# Mutating a nanobody against Sphingomonas acylphosphatase

The target was acylphosphatase from Sphingomonas.

Target sequence: MAAHRIIVTGKVQGVGYRNWTVTRARVLGITGYVRNSGKSVEVVVSGDDAEVEKMIQLLHEGPALARVDNVEIHAANDARLKGFTKRLGA

Starting nanobody, numbered sequentially rather than by an antibody scheme: QWQLVESGGGLVQAGGSLRLSCTASGFTVSSNWMGWYRQTAGNEREWVAFILRGGETRYADSVKGRFTISRDNAKNTVYLQMNSLKPEDTAVYYCATLRKYGSYTYSWGQGTPVTVSS

Modelled complex:
């Protein structure tokens, strides 16, 4: 099961993006985490292909106060994480 | 070979309308997420609209109420109807889909330029 590392840019910090992401990921059964990364938000996701695809699509939307400009998708190492959490930024 | 070809761009006066087309080959638009992005010089591409496999649509806040994404399965084509155009909509518009090659990546078309004059 491959993980994806996703970089979301735009007005995405200080707008509830990370909490919104946690809620959506848990409903979909996605494991991984979300954190601030510089001016961006980093999201690592693992799960079934159909749910991961839906999660990637939802990350384009974000919460009402966000403006998502770009969603970059990268392969990531298999992370055997439990649940979906908000992590400290880098 | 998955390919996307955009067309329908051009020069239009503010307040005008354009319809962009994106014809797919190598896959069916009804079985895939499809999206429109746009890019101005010196900036990253920004999403505009997408349509899910099941037909649900989403729009960026800057275009809600003015742009409509739709598809024609018989022509294997996705459209972006752009109404009430503003100079700020000036960009190269790209059609996109998600393709899984080990991990998900975007597949892009060549883009179609749109210029909205004031």
């Amino acid at each position: 099961m491959a993980a994806h590392r996703i970089i979301v840019t735009g007005k995405v910090q200080g707008v509830g993006y990370r909490n919104w992401t946690v809620t959506r990921a848990r409903v979909l059964g996605i494991t991984g985490y979300v954190r601030n990364s510089g001016k961006s938000v980093e999201v690592v996701v693992s799960g079934d292909d159909a749910e991961v695809e839906k999660m990637i699509q939802l990350l384009h939307e974000g919460p009402a106060l966000a403006r998502v400009d770009n969603v970059e998708i990268h392969a990531a190492n298999d992370a055997r994480l439990k649940g979906f959490t908000k992590r400290l930024g880098a | 070979q998955w390919q996307l070809v955009e067309s329908g761009g051009g020069l239009v006066q503010a307040g005008g309308s354009l319809r962009l087309s994106c014809t797919a080959s190598g896959f069916t638009v009804s079985s895939n997420w499809m999206g429109w992005y746009r890019q101005t010089a010196g900036n990253e591409r920004e999403w505009v609209a997408f349509i899910l496999r099941g037909g649900e649509t989403r729009y960026a806040d800057s275009v809600k109420g003015r742009f409509t994404i739709s598809r024609d399965n018989a022509k294997n084509t996705v459209y972006l109807q752009m109404n009430s155009l503003k100079p700020e909509d000036t960009a190269v518009y790209y059609c996109a889909t998600l393709r899984k090659y080990g991990s998900y990546t975007y597949s892009w078309g060549q883009g179609t330029p749109v210029t909205v004059s004031s």

All structures and binding outcomes here were computed, and none was measured.

## Trial 1: R53Y and Y104K

Arg53 in the binder's CDR2 formed a salt bridge with target Glu53. Tyr104 in CDR3 lay against target His4, Val52, Glu53 and Ile56, and hydrogen-bonded to His4 and the Asp49 backbone.

The double mutant was predicted to bind worse than the starting design, which remained the incumbent. It could not be placed reliably on the target. Losing either the charge pair or the aromatic packing could have been responsible.

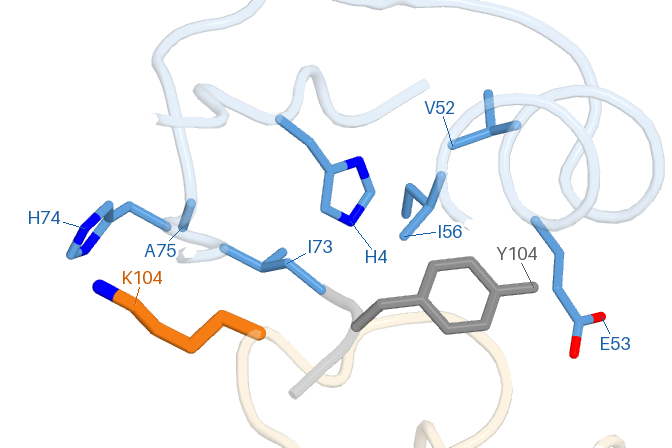
Y104K laid onto the incumbent's pose, with the old side chain gray, the new one orange, and target residues including His4, Val52, Glu53 and Ile56 blue. The close-ups each come from a single predicted structure, whose polar contacts are dashed; a bond that most other predictions lack is treated as absent in the text.

## Trial 2: W33N

Trp33 in CDR1 rested against target Gln57. With asparagine there, the nanobody underperformed the incumbent in silico and had no dependable pose. The small amide probably could not replace the broad surface that the indole presented to this target helix.

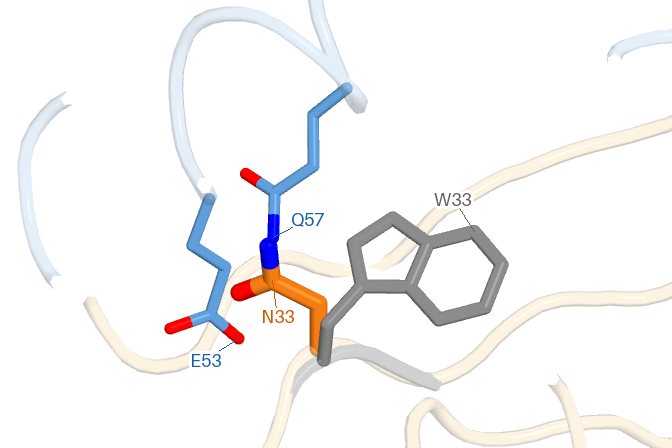
W33N overlaid on the incumbent's pose, beside target Glu53 and Gln57.

## Trial 3: K100Y and Y106F

In CDR3, Lys100 packed against target Asp49 and formed a salt bridge with it. Binder Tyr106 touched target Ile73 and hydrogen-bonded to His60 and the Val71 backbone.

Predicted binding was weaker, and the pair was dropped. No clear binding mode emerged. A positive charge and a hydroxyl had gone together, so their costs could not be separated.

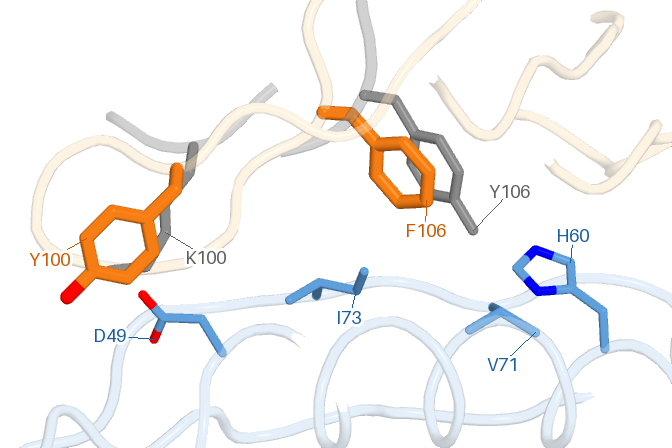
K100Y and Y106F with target Asp49, His60, Val71 and Ile73.

## Trial 4: K100Y

This time binder Lys100, the partner of target Asp49, changed alone. The mutation was predicted to destabilize the complex, and the pose was again uncertain. K100Y was therefore enough to cause a loss, probably because a neutral ring cannot pair with a carboxylate as lysine does.

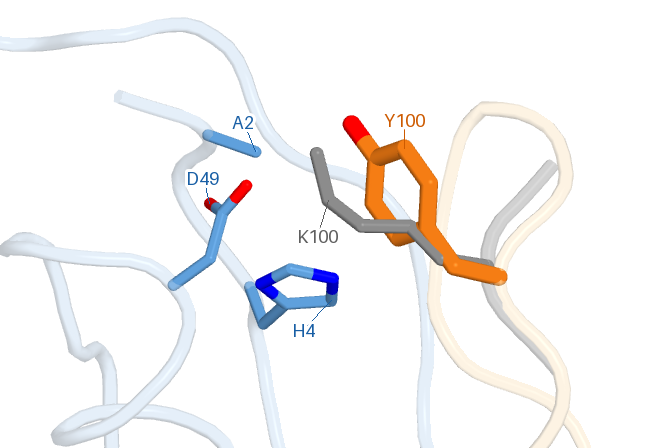
K100Y with target Ala2, His4 and Asp49.

## Trial 5: F50L and Y104N

Phe50 in CDR2 sat against target Gln57 and His60, while binder Tyr104 spanned the patch between target His4 and Ile56. The variant underperformed in silico, with no trustworthy contacts to inspect. Both mutations replaced rings with smaller side chains, so lost packing was plausible at either site.

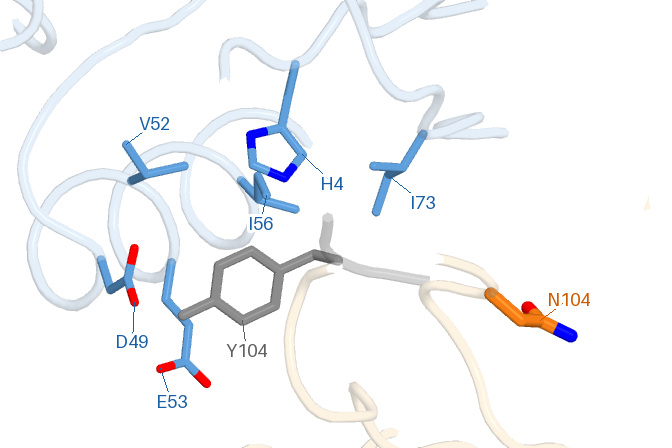
Y104N placed on the incumbent's pose, near target His4, Asp49, Val52 and Ile56.

## Trial 6: S103G

Ser103 in CDR3 contacted target His4 and Ala75. Predicted binding was essentially unchanged with glycine, and the incumbent kept its serine. Gly103 only grazed target His4, which suggested that the serine side chain had contributed little.

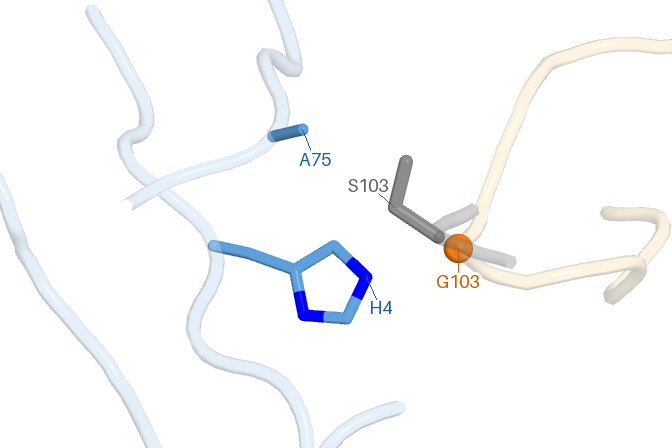
S103G with target His4 and Ala75.

## Trial 7: Y104A

This mutation cut binder Tyr104 back to a methyl group, removing the ring that met target His4, Val52, Glu53 and Ile56. The mutant was predicted to bind worse, and its position on the target was unresolved. Alanine can still make backbone hydrogen bonds, so the result pointed to the tyrosine side chain itself.

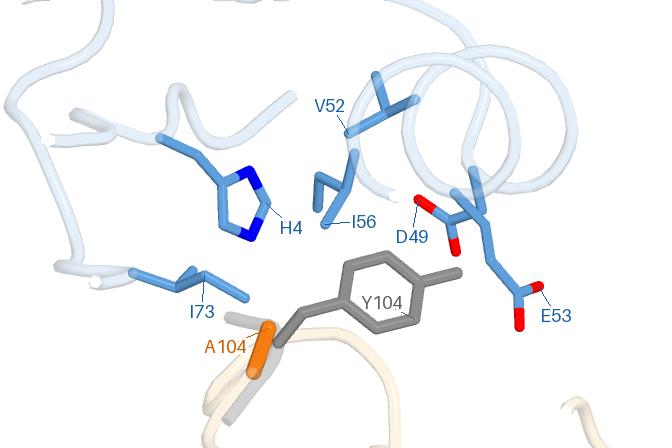
Y104A overlaid on the incumbent's pose, near target His4, Val52, Glu53 and Ile56.

## Trial 8: Y104S

Besides packing, binder Tyr104 hydrogen-bonded to the backbone of target Asp49. Serine, which also carries a hydroxyl, gave weaker predicted binding than the incumbent and no reliable pose. It was presumably too short either to reach that backbone or to fill the ring's space.

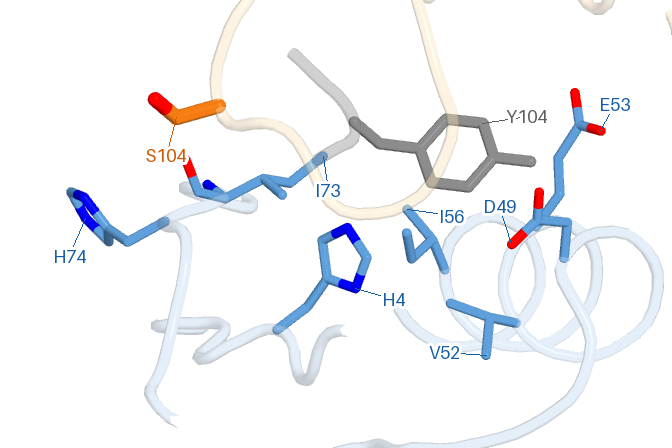
Y104S set on the incumbent's pose, near target His4, Asp49, Val52 and Glu53.

## Trial 9: L98D and Y106F

Leu98 in CDR3 only brushed target Glu53, Ile56 and Ile73. Binder Tyr106 hydrogen-bonded to target His60 and Val71 and leaned on Ile73.

Together the mutations were predicted to destabilize the complex, and neither was kept. The new contacts could not be established. A carboxylate near two isoleucines and a glutamate may have been unfavorable, though the missing hydroxyl could also have mattered.

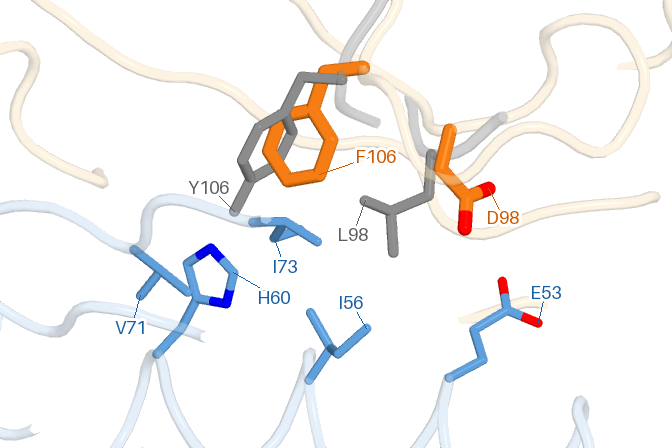
L98D and Y106F laid onto the incumbent's pose, with target Glu53, Ile56, His60, Val71 and Ile73.

## Trial 10: Y106M

Binder Tyr106, which linked target His60 in the helix to Val71 and Ile73 in the strand, was mutated alone. Methionine underperformed in silico and yielded no convincing pose. A flexible, nonpolar side chain probably could not substitute for a rigid ring with a hydrogen-bonding tip.

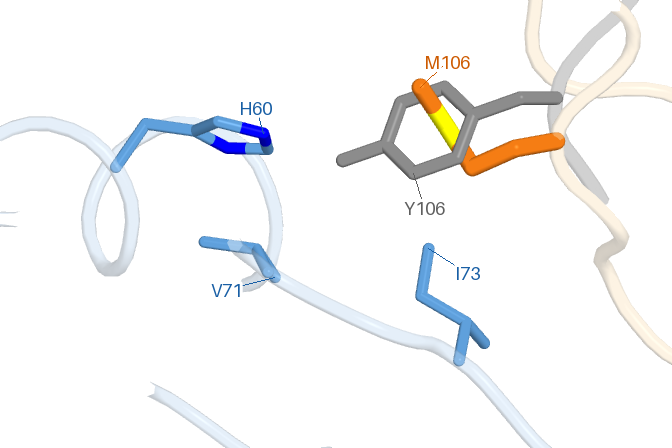
Y106M with target His60, Val71 and Ile73.

## Trial 11: S103Y

Binder Ser103, next to target His4 and Ala75, became tyrosine. This variant outperformed the starting design in silico and became the incumbent.

Tyr103 packed against target His4, Ile73, His74 and Ala75, and neighboring binder Tyr104 gained packing with target Asp49. The ring likely covered strand surface that neither serine nor glycine could reach, which would also explain why those two had behaved alike.

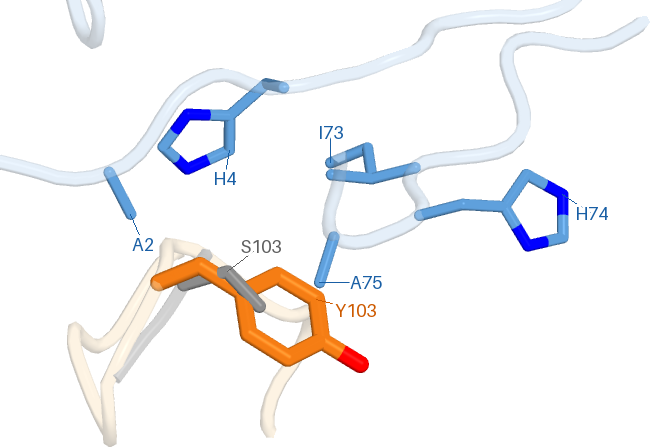
S103Y with target Ala2, His4, Ile73, His74 and Ala75.

## Trial 12: Y104D

In the new incumbent, binder Tyr104 touched target His4, Asp49, Val52, Glu53 and Ile56. With aspartate, predicted binding was far weaker, and no pose could be trusted. Beyond removing the ring, the mutation would have put a negative charge near target Asp49 and Glu53, possibly adding repulsion.

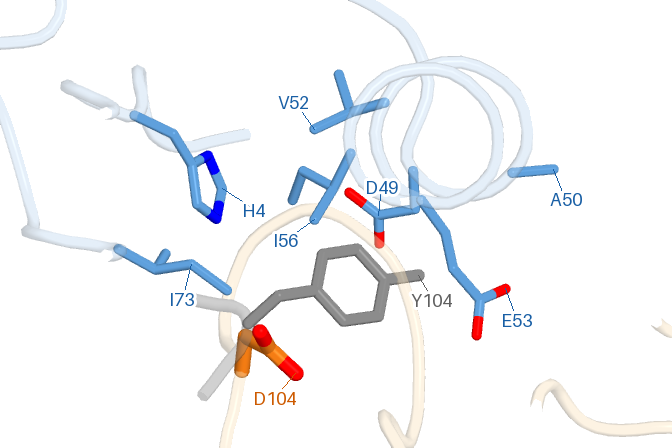
Y104D overlaid on the incumbent's pose, near target His4, Asp49, Val52 and Glu53.

## Trial 13: L52S and Y104A

Leu52 in CDR2 lay against target Gln57, and binder Tyr104 occupied the site around target His4 and Val52. The pair was predicted to bind far worse than the incumbent and could not be positioned with confidence. Y104A had already been unfavorable alone and might have explained the loss, leaving the effect of L52S unknown.

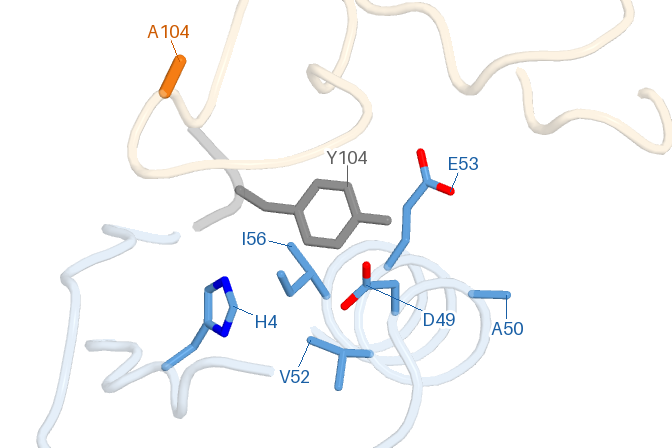
Y104A placed on the incumbent's pose, near target His4, Asp49, Val52 and Ile56.

## Trial 14: Y104K

Lysine replaced binder Tyr104, whose contacts included the acidic target residues Asp49 and Glu53. The variant underperformed by a wide margin in silico, with no well-defined binding mode. Since both charges had fared badly here, the site seemed to depend on tyrosine's shape and hydrogen bonding more than on charge pairing.

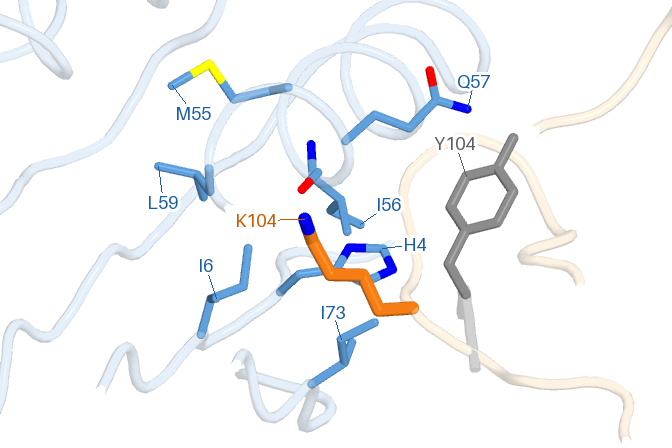
Y104K laid onto the incumbent's pose, near target His4, Ile6, Ile56 and Ile73.

## Trial 15: N32Y and Y101E

Neither Asn32 in CDR1 nor Tyr101 in CDR3 had a consistent contact with the target. The two mutations were predicted to stabilize the complex, and both joined S103Y in the incumbent.

The new residues made no lasting contact either. Elsewhere, binder Glu44 gained a hydrogen bond to target Asn70, binder Phe50 regained packing against target Gln57, and binder Glu46 came near the like-charged target Asp69. These mixed shifts did not clearly explain the gain, and neither mutation could be credited alone.

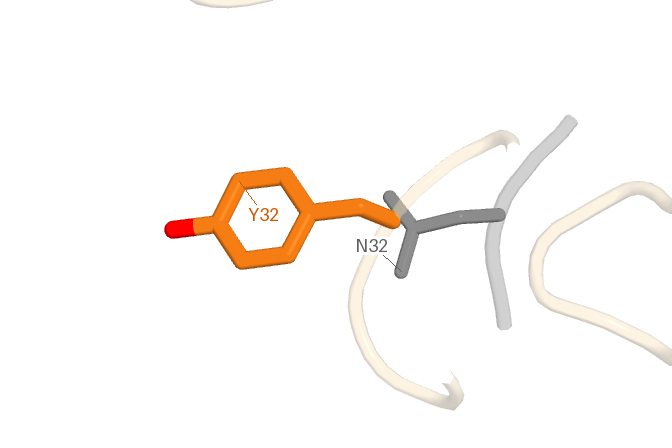
N32Y, with no target residue near enough to draw.

## Trial 16: T105S

Thr105 sat between binder Tyr104 and Tyr106 without steadily touching the target. The serine variant was predicted to bind better and took over as incumbent.

Ser105 also lacked a persistent contact, and binder Tyr103 lost its packing against target His74, so the contacts did not account for the result. Removing the branched side chain may have let the loop settle more easily.

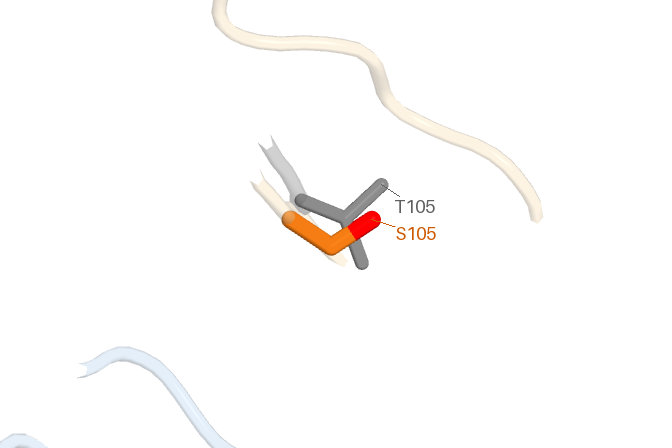
T105S, with no target residue within drawing range.

## Trial 17: L52D

Binder Leu52 presented a nonpolar side chain to target Gln57. Predicted binding was stronger with aspartate, and L52D was carried forward.

Asp52 hydrogen-bonded to Gln57. Binder Arg53 gained packing with target Glu53, while binder Leu98 lost packing with target Ile56. A short hydrogen-bond acceptor plausibly suited the glutamine amide better than leucine did, and may have helped position the adjacent arginine.

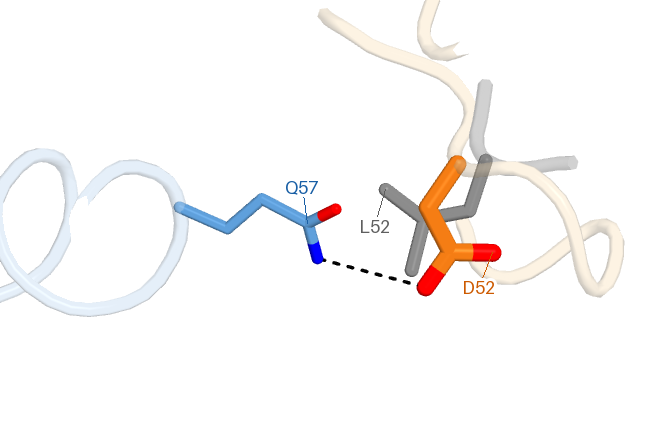
L52D with target Gln57.

## Trial 18: D52H

Histidine replaced binder Asp52, the hydrogen-bond partner of target Gln57. The mutation was predicted to destabilize the complex greatly, so aspartate stayed.

His52 still hydrogen-bonded to Gln57 and also packed against it, while binder Arg58 and Leu98 gained packing with target Glu61 and Ile56, respectively. However, target Glu53 lost its packing with binder Arg53 and a hydrogen bond from binder Tyr104. The bulkier ring, or the missing charge, may have disturbed that cluster. A hydrogen bond to Gln57 was evidently not sufficient.

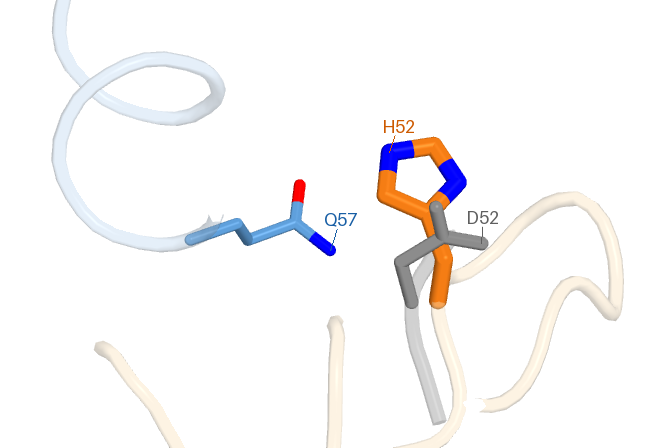
D52H with target Gln57.

## The design with N32Y, L52D, Y101E, S103Y and T105S

The best design overall was the incumbent from trial 17. It far outperformed the starting nanobody in silico, although its interface was predicted with only moderate confidence.

Final sequence: QWQLVESGGGLVQAGGSLRLSCTASGFTVSSYWMGWYRQTAGNEREWVAFIDRGGETRYADSVKGRFTISRDNAKNTVYLQMNSLKPEDTAVYYCATLRKEGYYSYSWGQGTPVTVSS

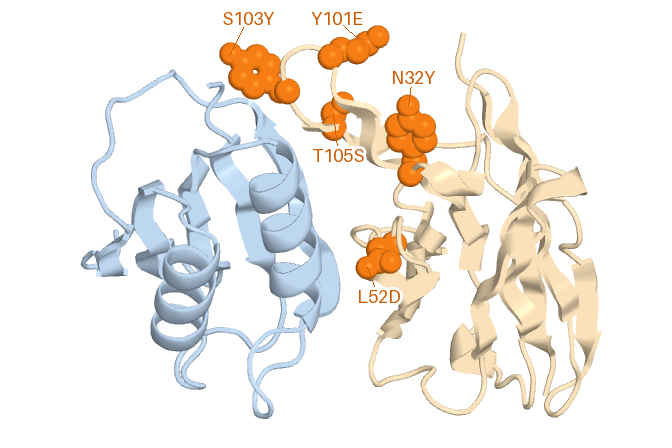
The whole final complex, with the target pale blue, the binder pale orange and the mutated side chains as orange spheres.

## What this target wanted from a binder

The predictions favored three CDR3 tyrosines: Tyr103 over target His4 and Ala75, Tyr104 between target His4 and the helix around Val52 to Ile56, and Tyr106 against target Val71 and Ile73. Tyr104 had the strongest evidence, since every replacement tried weakened predicted binding.

Around them, the predictions favored binder Lys100 opposite target Asp49, and both the large Trp33 and the short, polar Asp52 opposite target Gln57. The final model also paired binder Arg53, Glu56 and Arg58 with target Glu53, Lys54 and Glu61, respectively, and placed binder Tyr37, Trp47 and Phe50 around target His60, though none of these was mutated alone. Away from direct contact, the predictions preferred binder Ser105 and the Tyr32 and Glu101 pair, for unclear reasons.

The changes to avoid, by these predictions, were small or charged residues at binder position 104, asparagine at 33, histidine at 52, tyrosine at 100 and methionine at 106.